# Side-chain changes in a minibinder against NADH dehydrogenase subunit E

The target was NADH dehydrogenase subunit E from Phyllobacteriaceae.

Target sequence: MVEAPVGLQPEDFRQPASIERPETPDDLKAISRIGPKLEQVLNDLGIWTYGQIAGWTAEEVAWADDYLGFKGRIGRDDWIGQAAMLAGGN

Starting binder sequence: SRAERDIRIIERYIRRLEAAAGASEDELEAILDEAIAEYREDDDMYALLHAKRYELRAARARRRGGESEASLAARYVRALRKVLRWVEEDARRQ

Structure prediction before any mutation:
């Protein structure tokens, strides 16, 4: 589980790196509570694979949480851990 | 259907924004926030709408004022029309 450090400020948030759509994108809906519309929002940001999400830093998690209005849910639902498991099981 | 419900809700908020041509940006943001609140228990739609809210807030910060109020309402309408197109396209793929 990744949580924003105490004192992480909005100016420290970092948008995750974007990639071009791969030939076979991962099904991000396999991560808890990601539906088709949220998947499309992530895809529009250039997020296509479990490996990308598994590699997010605390600053990137904080940015994504803020962008989506989720108020810490990415950490509470452990998207990074789920993505890491899904990447390993591919 | 879920898609028909979402279309009706989003269209209602588009009409409210169009009727609010001349409203302050605070008032336009409040209308968008009401739309987001309709979806507080639908994470998928919530994320889609909040992404547009984030983009509009960022654009507001960059303007430092100076855009006409009619142009402002049109920006909010365009944001919701993108959401509407997404909902319609997703429904067709089903």
């Amino acid at each position: 589980m990744v949580e924003a450090p105490v004192g992480l400020q909005p100016e420290d948030f970092r948008q995750p790196a974007s990639i071009e759509r791969p030939e076979t994108p991962d099904d991000l809906k396999a991560i808890s509570r990601i539906g088709p519309k949220l998947e499309q929002v992530l895809n529009d940001l250039g997020i296509w694979t479990y490996g990308q999400i598994a590699g997010w830093t605390a600053e990137e998690v904080a940015w994504a949480d803020d962008y989506l209005g989720f108020k810490g849910r990415i950490g509470r639902d452990d998207w990074i851990g789920q993505a890491a498991m899904l990447a390993g099981g591919n | 259907s879920r898609a028909e419900r979402d279309i009706r809700i989003i269209e209602r908020y588009i009409r409210r924004l169009e009727a609010a041509a001349g409203a302050s940006e605070d008032e336009l943001e409040a209308i968008l926030d009401e739309a987001i609140a309709e979806y507080r228990e639908d994470d998928d739609m919530y994320a889609l709408l909040h992404a547009k809210r984030y983009e509009l807030r960022a654009a507001r910060a960059r303007r430092r004022g100076g855009e006409s109020e009619a142009s402002l309402a049109a920006r909010y309408v365009r944001a919701l029309r993108k959401v509407l197109r997404w909902v319609e396209e997703d429904a067709r793929r089903q």

All structures and binding effects described here were predicted by computation, and none is an experimental observation.

## Step 1: Leu48Tyr

Leu48, in the binder's third helix, lay against target Lys37 and Val41. Replacing it with tyrosine was expected to reduce affinity. The ring reached the same residues, but binder Tyr46, Ala47 and Tyr54 lost contact with target Phe70, Leu38 and Asp66, respectively, while Ala47 picked up Leu68. The bulkier side chain may have shifted the helix. The starting design remained the baseline.

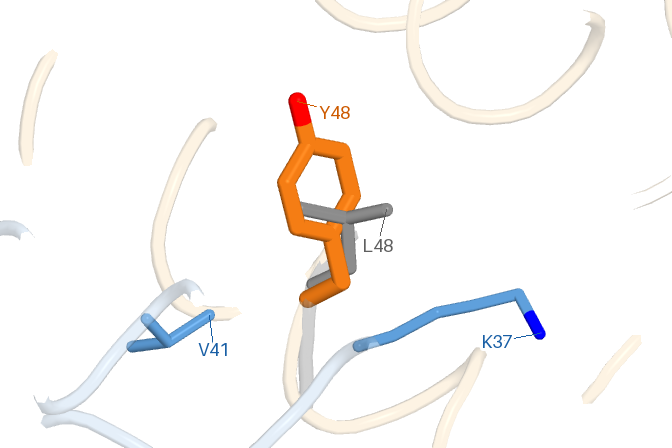
Leu48Tyr beside target Lys37 and Val41, with the old side chain in gray, the new one in orange and target residues in blue. Throughout, dashed lines are the polar contacts of just the one model drawn; the discussion ignores those that don't recur across predictions.

## Step 2: Asp44Lys and Ala47Gly

Binder Asp44 hydrogen-bonded to the backbone of target Gly35, Lys37 and Leu38, where a loop enters a helix, and also touched Pro36. Binder Ala47 rested on target Leu38 and Phe70. Together, the changes were predicted to be severely damaging, and no reliable complex emerged. Lysine cannot accept hydrogen bonds through its side chain as aspartate does, and glycine removes a methyl group and destabilizes helices. Either could have been responsible.

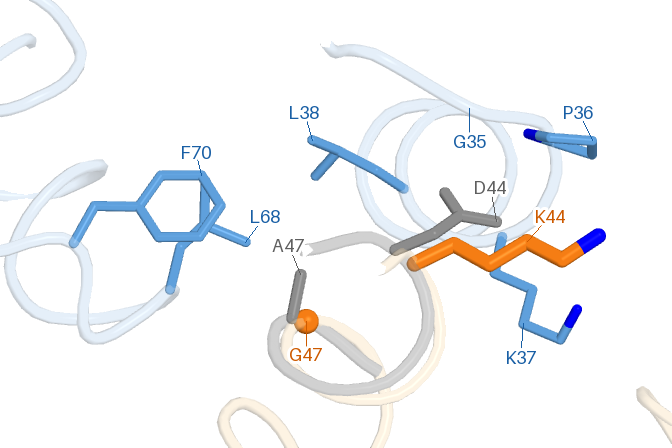
Asp44Lys and Ala47Gly overlaid on the baseline pose, near target Gly35 to Leu38, Leu68 and Phe70.

## Step 3: Asp44Asn

This change kept the shape of binder Asp44, the partner of the target backbone at Gly35, Lys37 and Leu38, but removed its charge. It was expected to reduce affinity. Asn44 only grazed that segment, and binder Asp43 lost its salt bridge to target Arg73, although binder Glu41 found the backbone of target Lys71. The start of a helix exposes backbone NH groups and carries a partial positive charge, which probably favored a carboxylate over a neutral amide.

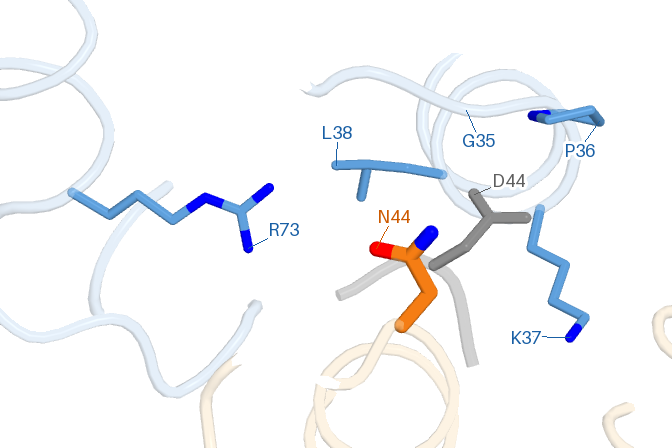
Asp44Asn with target Gly35, Lys37, Leu38 and Arg73.

## Step 4: His50Tyr

Binder His50 hydrogen-bonded to the backbone of target Tyr67 and Gly69 and lay against Leu68 and Gly69. Tyrosine was predicted to be tolerated, with no clear gain, and was not retained. It lost the hydrogen bonds but covered Tyr67 through Gly69, while binder Asp90 formed a salt bridge with target Lys37. These effects may have offset one another.

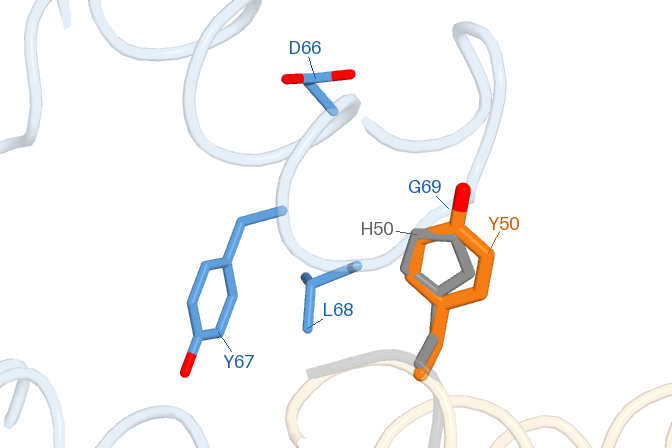
His50Tyr alongside target Asp66, Tyr67, Leu68 and Gly69.

## Step 5: Met45Trp and Trp86Met

Binder Met45 touched target Lys37, and Trp86, in the binder's fourth helix, covered target Pro36, Lys37 and Gln40. Exchanging the two side chains was predicted to be damaging. Trp45 still met Lys37, but Met86 made only marginal contact. Binder Asp43 also lost target Arg73, while binder Glu41 engaged Phe70, Lys71 and Arg73. The interface appeared to have shifted, but the effects of the two changes could not be separated.

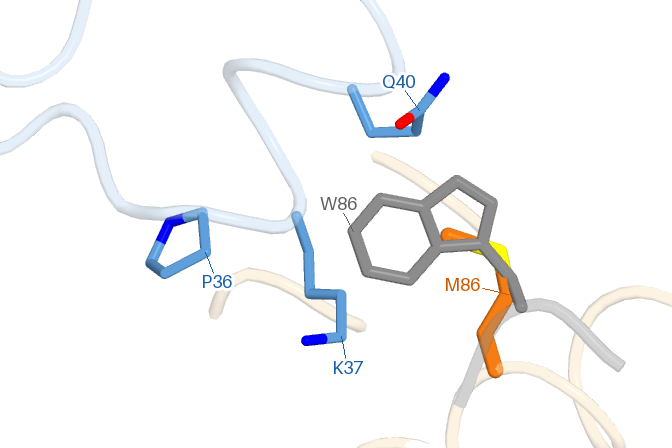
Trp86Met near target Pro36, Lys37 and Gln40.

## Step 6: Ala47Arg

Binder Ala47, whose methyl group sat against target Leu38 and Phe70, was changed to arginine. This single change was expected to reduce affinity sharply, and the binder could no longer be placed with confidence. A long, charged side chain probably found neither room nor a compensating partner on this hydrophobic patch.

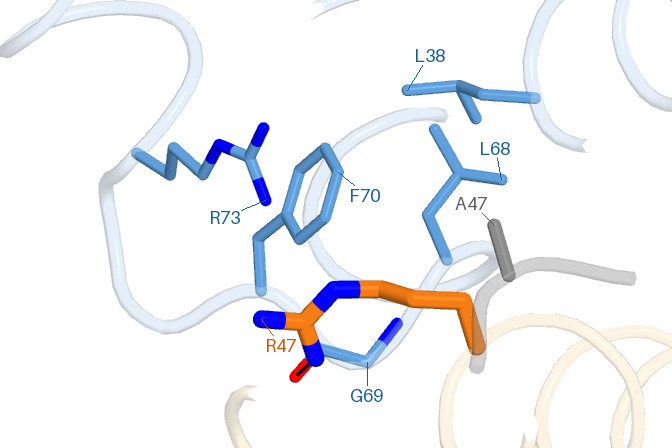
Ala47Arg with target Leu38, Leu68, Gly69, Phe70 and Arg73.

## Step 7: Tyr46Trp and Ala47Leu

Binder Tyr46 hydrogen-bonded to the backbone of target Gly69 and lay over Gly69 and Phe70, next to the contact of Ala47 with Leu38 and Phe70. Enlarging both binder residues was predicted to be highly damaging. No dependable binding mode was found. Leucine suits a hydrophobic patch chemically, so crowding was a plausible cause, although tryptophan's loss of the tyrosine hydroxyl may also have mattered.

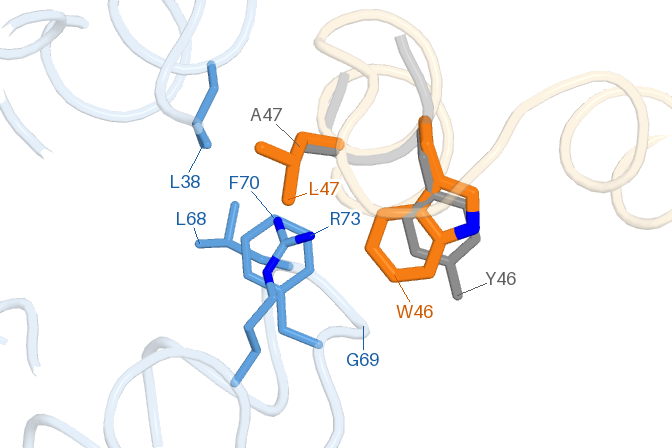
Tyr46Trp and Ala47Leu superimposed on the baseline pose, with target Leu38, Leu68, Gly69, Phe70 and Arg73.

## Step 8: Asp6Pro, Asp43Glu, Tyr54Ala and Asp90Asn

In the binder, Asp6 had no stable target contact, Asp43 formed salt bridges with target Arg33 and Arg73, Tyr54 lay against Asp66 and Tyr67, and Asp90 brushed Lys37. A large reduction in affinity was expected for the combination, which gave no trustworthy pose. Proline may have disrupted the binder's first helix and alanine removed an aromatic surface, but no single change could be blamed.

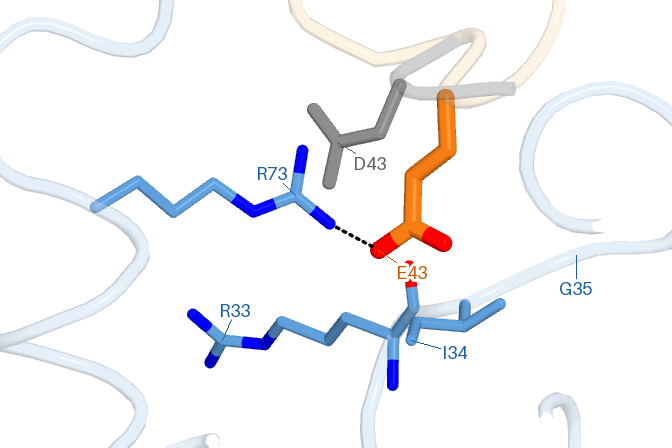
Asp43Glu near target Arg33, Ile34, Gly35 and Arg73.

## Step 9: Leu48Ala

Binder Leu48, in contact with target Lys37 and Val41, was shortened to alanine. The change was expected to enhance affinity, and this variant became the baseline.

Ala48 itself scarcely reached the target. However, binder Trp86 now met target Val41, binder Glu55 lay against Tyr67, and binder Lys82 formed a salt bridge with the target's Asp44. The contacts of binder Tyr46 with Phe70 and Ala47 with Leu38 lapsed, as did the hydrogen bond from binder Asp44 to Gly35. Taken with the tyrosine result, this suggested that a small residue at position 48 let the surrounding side chains settle against the target.

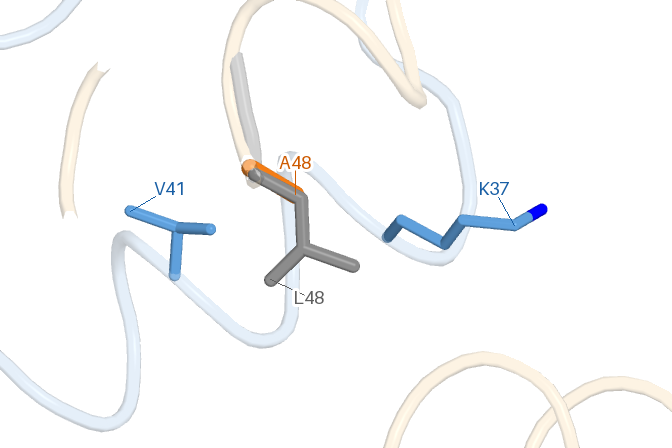
Leu48Ala opposite target Lys37 and Val41.

## Step 10: Ala58Arg

Ala58, farther along the binder's third helix, had no lasting contact with the target. Arginine there was predicted to leave affinity essentially unchanged, and the baseline was kept. Arg58 likewise found no steady partner, consistent with a peripheral position. Binder Asp43 lost its salt bridge to target Arg33 at no evident cost.

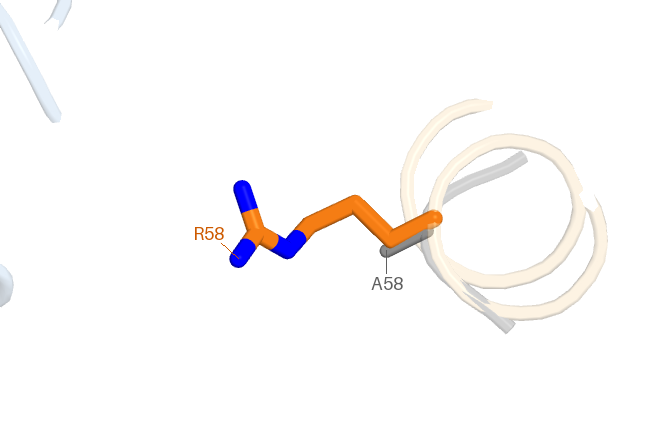
Ala58Arg, with no target residue close enough to be drawn.

## Step 11: Ala58Arg and Asp90Glu

The change at the non-contacting Ala58 was repeated alongside a lengthening of binder Asp90, which in the baseline touched target Pro36 and formed a salt bridge with Lys37. The pair was predicted to be advantageous, and both changes entered the baseline.

Glu90 kept those interactions and also lay against Lys37, while Arg58 now hydrogen-bonded to target Gln15. Binder Ala48 and Trp86 gained contact with Lys37, and Ala51 with Val41. Since Ala58Arg alone had been neutral, glutamate's longer reach was the likelier cause, although the two changes may have cooperated.

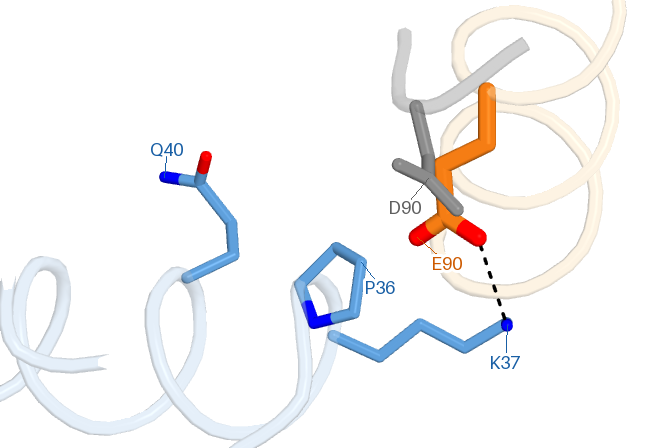
Asp90Glu with target Pro36, Lys37 and Gln40.

## Step 12: Leu17Val, His50Asn, Glu55Asp and Val87Thr

Binder His50 hydrogen-bonded to the backbone of target Tyr67 and Gly69, and binder Glu55 touched and hydrogen-bonded to Tyr67. Binder Val87 only skimmed target Lys37, and Leu17 had no steady target contact. The set was expected to enhance affinity and was carried forward in full.

Asn50 stayed against target Leu68 and Gly69 without the hydrogen bonds, Asp55 preserved the interactions with Tyr67, and binder Ala47 gained Leu68. Val17 and Thr87 engaged the target no more than their predecessors. Shorter side chains may have allowed a closer fit, but the contacts did not clearly explain the gain or identify its source.

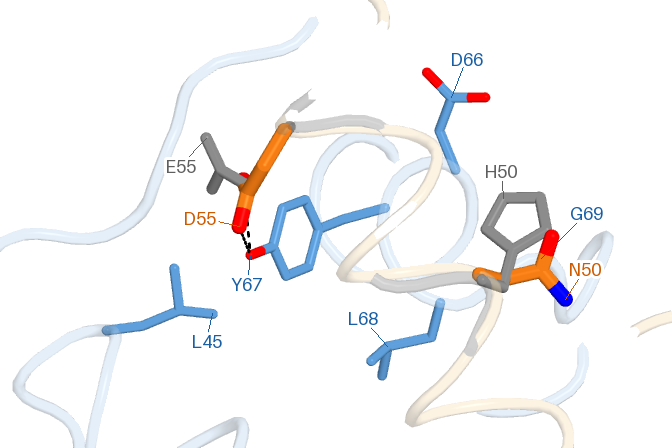
His50Asn and Glu55Asp near target Leu45 and Asp66 to Gly69.

## Step 13: Tyr54Trp

In this baseline, binder Tyr54 lay against target Trp63 and Tyr67 and hydrogen-bonded to Trp63. Tryptophan was predicted to be tolerated but offered no advantage, so tyrosine stayed. Trp54 kept both aromatic neighbors and hydrogen-bonded to target Asp66 instead, suggesting that either ring could serve here.

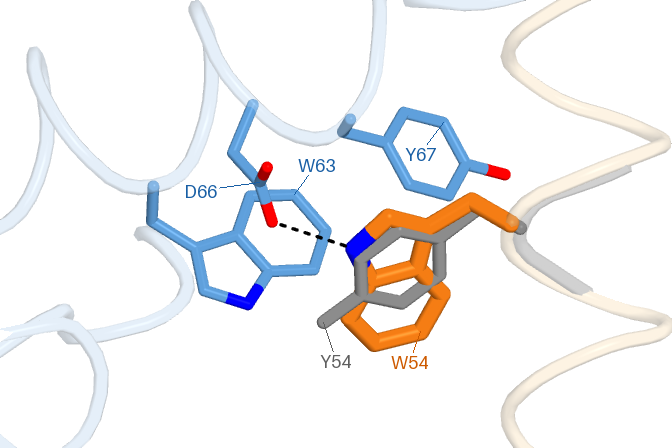
Tyr54Trp with target Trp63, Asp66 and Tyr67.

## Step 14: Asp43Pro and Ala47Met

Binder Asp43 formed a salt bridge with target Arg73, and Ala47 was now surrounded by target Leu38, Leu68 and Phe70. Changing both was predicted to be very damaging. Pro43 hardly touched Arg73. Met47 kept the hydrophobic contacts and added Val41, but binder Tyr46 no longer lay against Gly69, and Tyr54 separated from Trp63. Methionine may have wedged the helix outward, although the lost salt bridge or proline's rigidity could also have accounted for the result.

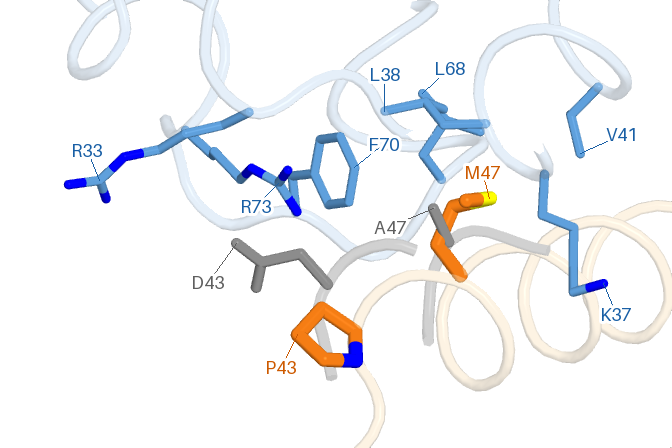
Asp43Pro and Ala47Met among target Arg33, Lys37, Leu38, Val41, Leu68, Phe70 and Arg73.

## Step 15: Lys52Gln

Binder Lys52 made only glancing contact with the target's Asp44. With glutamine in its place, no appreciable change in affinity was expected, and the baseline stood. Gln52 had no persistent target contact, so the lysine's charge had probably contributed little.

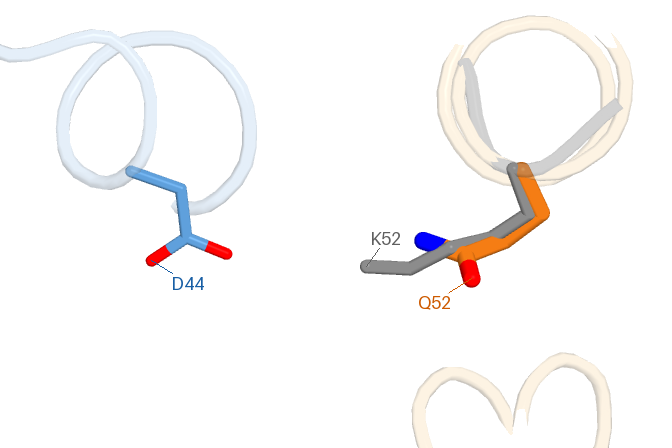
Lys52Gln near target Asp44.

## Step 16: Trp86Met

Binder Trp86, now resting on target Lys37, Gln40 and Val41, was changed to methionine on its own. The change was predicted to be tolerated and was not adopted. Met86 kept Lys37 and Gln40 but not Val41. Binder Asp44 regained its hydrogen bond to Gly35 and lost a salt bridge to Lys37, and binder Lys82 lost its salt bridge to target Asp44. A flexible nonpolar chain apparently sufficed here. This hinted that Met45Trp had contributed to the loss in step 5, although that baseline was different.

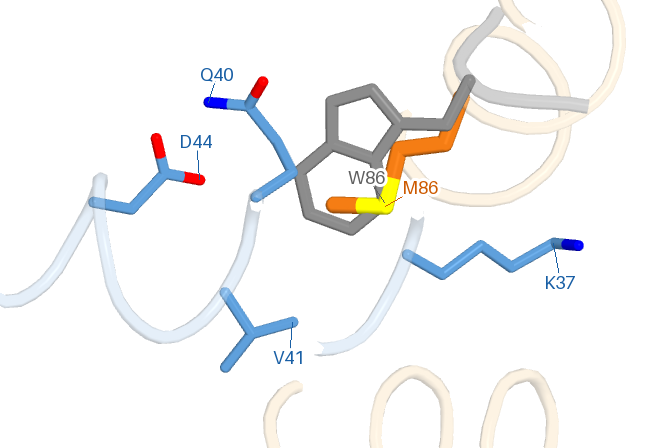
Trp86Met beside target Lys37, Gln40, Val41 and Asp44.

## Step 17: Asp44Leu, Ala51Tyr, Tyr54Val and Trp86Ser

Binder Asp44 bound the backbone of target Lys37 and Leu38 and paired with the Lys37 side chain. Binder Ala51 touched target Val41 and Tyr67, Tyr54 engaged Trp63 and Tyr67, and Trp86 covered Lys37, Gln40 and Val41. Affinity was expected to fall steeply with these replacements, and the modelled pose was unreliable. The variant lost a carboxylate anchor and two aromatic surfaces while adding bulk at a close contact, any of which might have contributed.

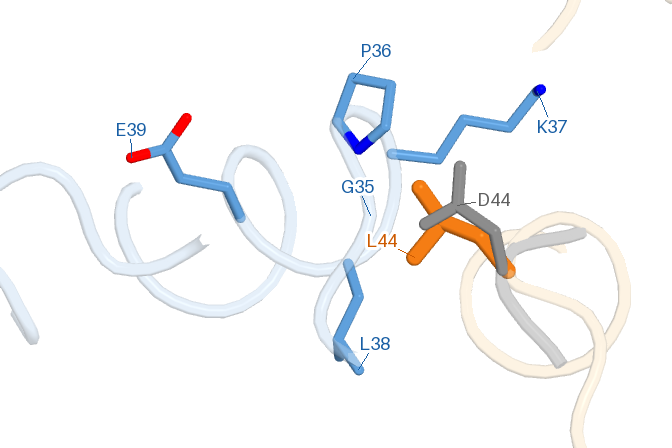
Asp44Leu overlaid on the baseline pose, with target Gly35 to Glu39.

## Step 18: Ala47Glu and Glu90Gln

Binder Ala47 faced target Leu38, Leu68 and Phe70, while binder Glu90 touched Pro36 and formed a salt bridge with Lys37. The double change was predicted to be severely damaging and yielded no credible complex. Burying a carboxylate among hydrophobic residues was probably costly, in keeping with the arginine result, but neutralizing position 90 could have added to the loss.

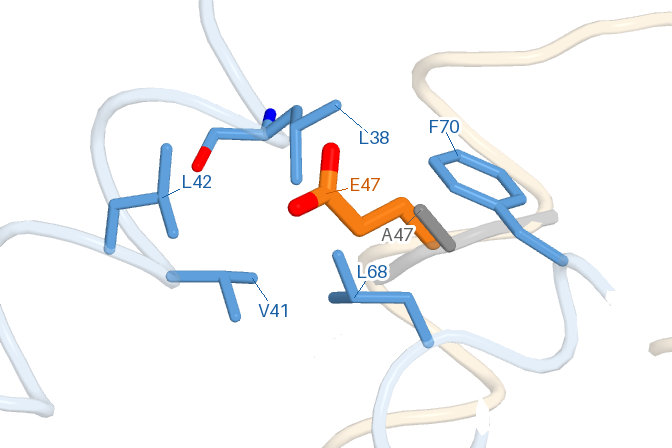
Ala47Glu superimposed on the baseline pose, near target Leu38, Val41, Leu42, Leu68 and Phe70.

## Step 19: Lys82Arg

Lys82, in the binder's fourth helix, formed a salt bridge with target Asp44. Arginine was predicted to be tolerated, without improvement, and lysine was retained. Arg82 made the same salt bridge, so either positive side chain appeared adequate.

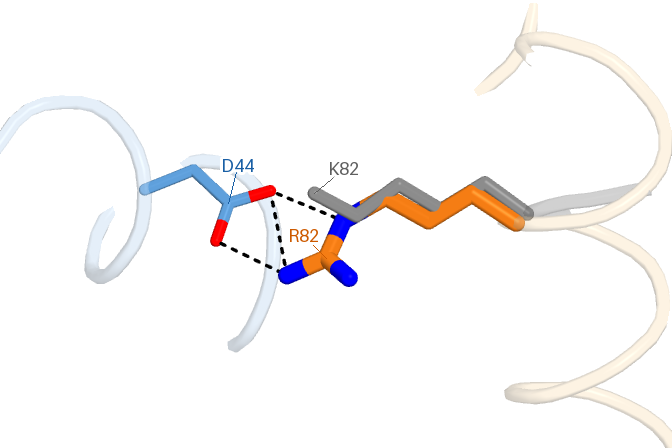
Lys82Arg with target Asp44.

## Final design

The best design was the baseline established in step 12, carrying Leu17Val, Leu48Ala, His50Asn, Glu55Asp, Ala58Arg, Val87Thr and Asp90Glu. Its interface was modelled with confidence, and its predicted binding was far better than that of the starting design.

Final binder sequence: SRAERDIRIIERYIRRVEAAAGASEDELEAILDEAIAEYREDDDMYAALNAKRYDLRRARARRRGGESEASLAARYVRALRKVLRWTEEEARRQ

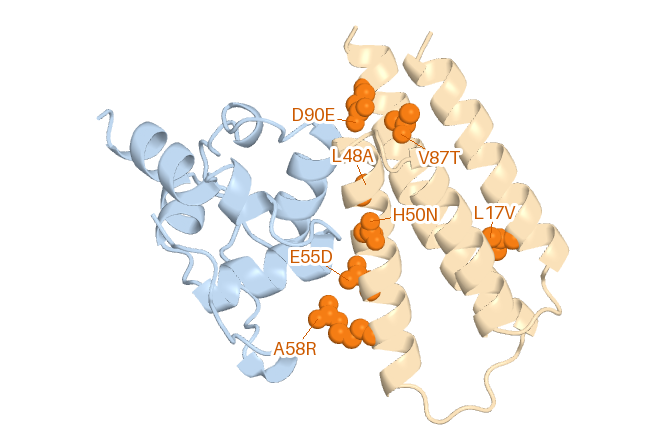
The final complex, with the target in pale blue, the binder in pale orange and side chains that differ from the start as orange spheres.

## What the predictions favored for this target

The predictions favored a binder helix presenting small side chains at the center of the interface. Alanine suited position 47, against target Leu38, Leu68 and Phe70. Every variant that replaced it fared much worse, although only arginine was tested alone. At position 48, beside target Lys37, alanine was preferred to leucine and leucine to tyrosine. Ala51 provided another small contact, against target Val41 and Tyr67.

Charged residues surrounded this center. Aspartate was favored at binder position 44, against the backbone of target Lys37 and Leu38, where even asparagine was a poorer fit. Binder Asp43 paired with target Arg73, Glu90 with Lys37, and lysine or arginine at position 82 with target Asp44.

Larger side chains covered the flanks: binder Tyr46 on target Gly69 and Phe70, Met45 on Lys37, tyrosine or tryptophan at position 54 on Trp63 and Tyr67, and tryptophan or methionine at position 86 on Lys37 and Gln40. Binder Asp55 hydrogen-bonded to target Tyr67, while positions 50 and 52 allowed some variation. The predictions argued most clearly against bulk or charge at binder position 47, a large ring at 48, and loss of the carboxylate at 44.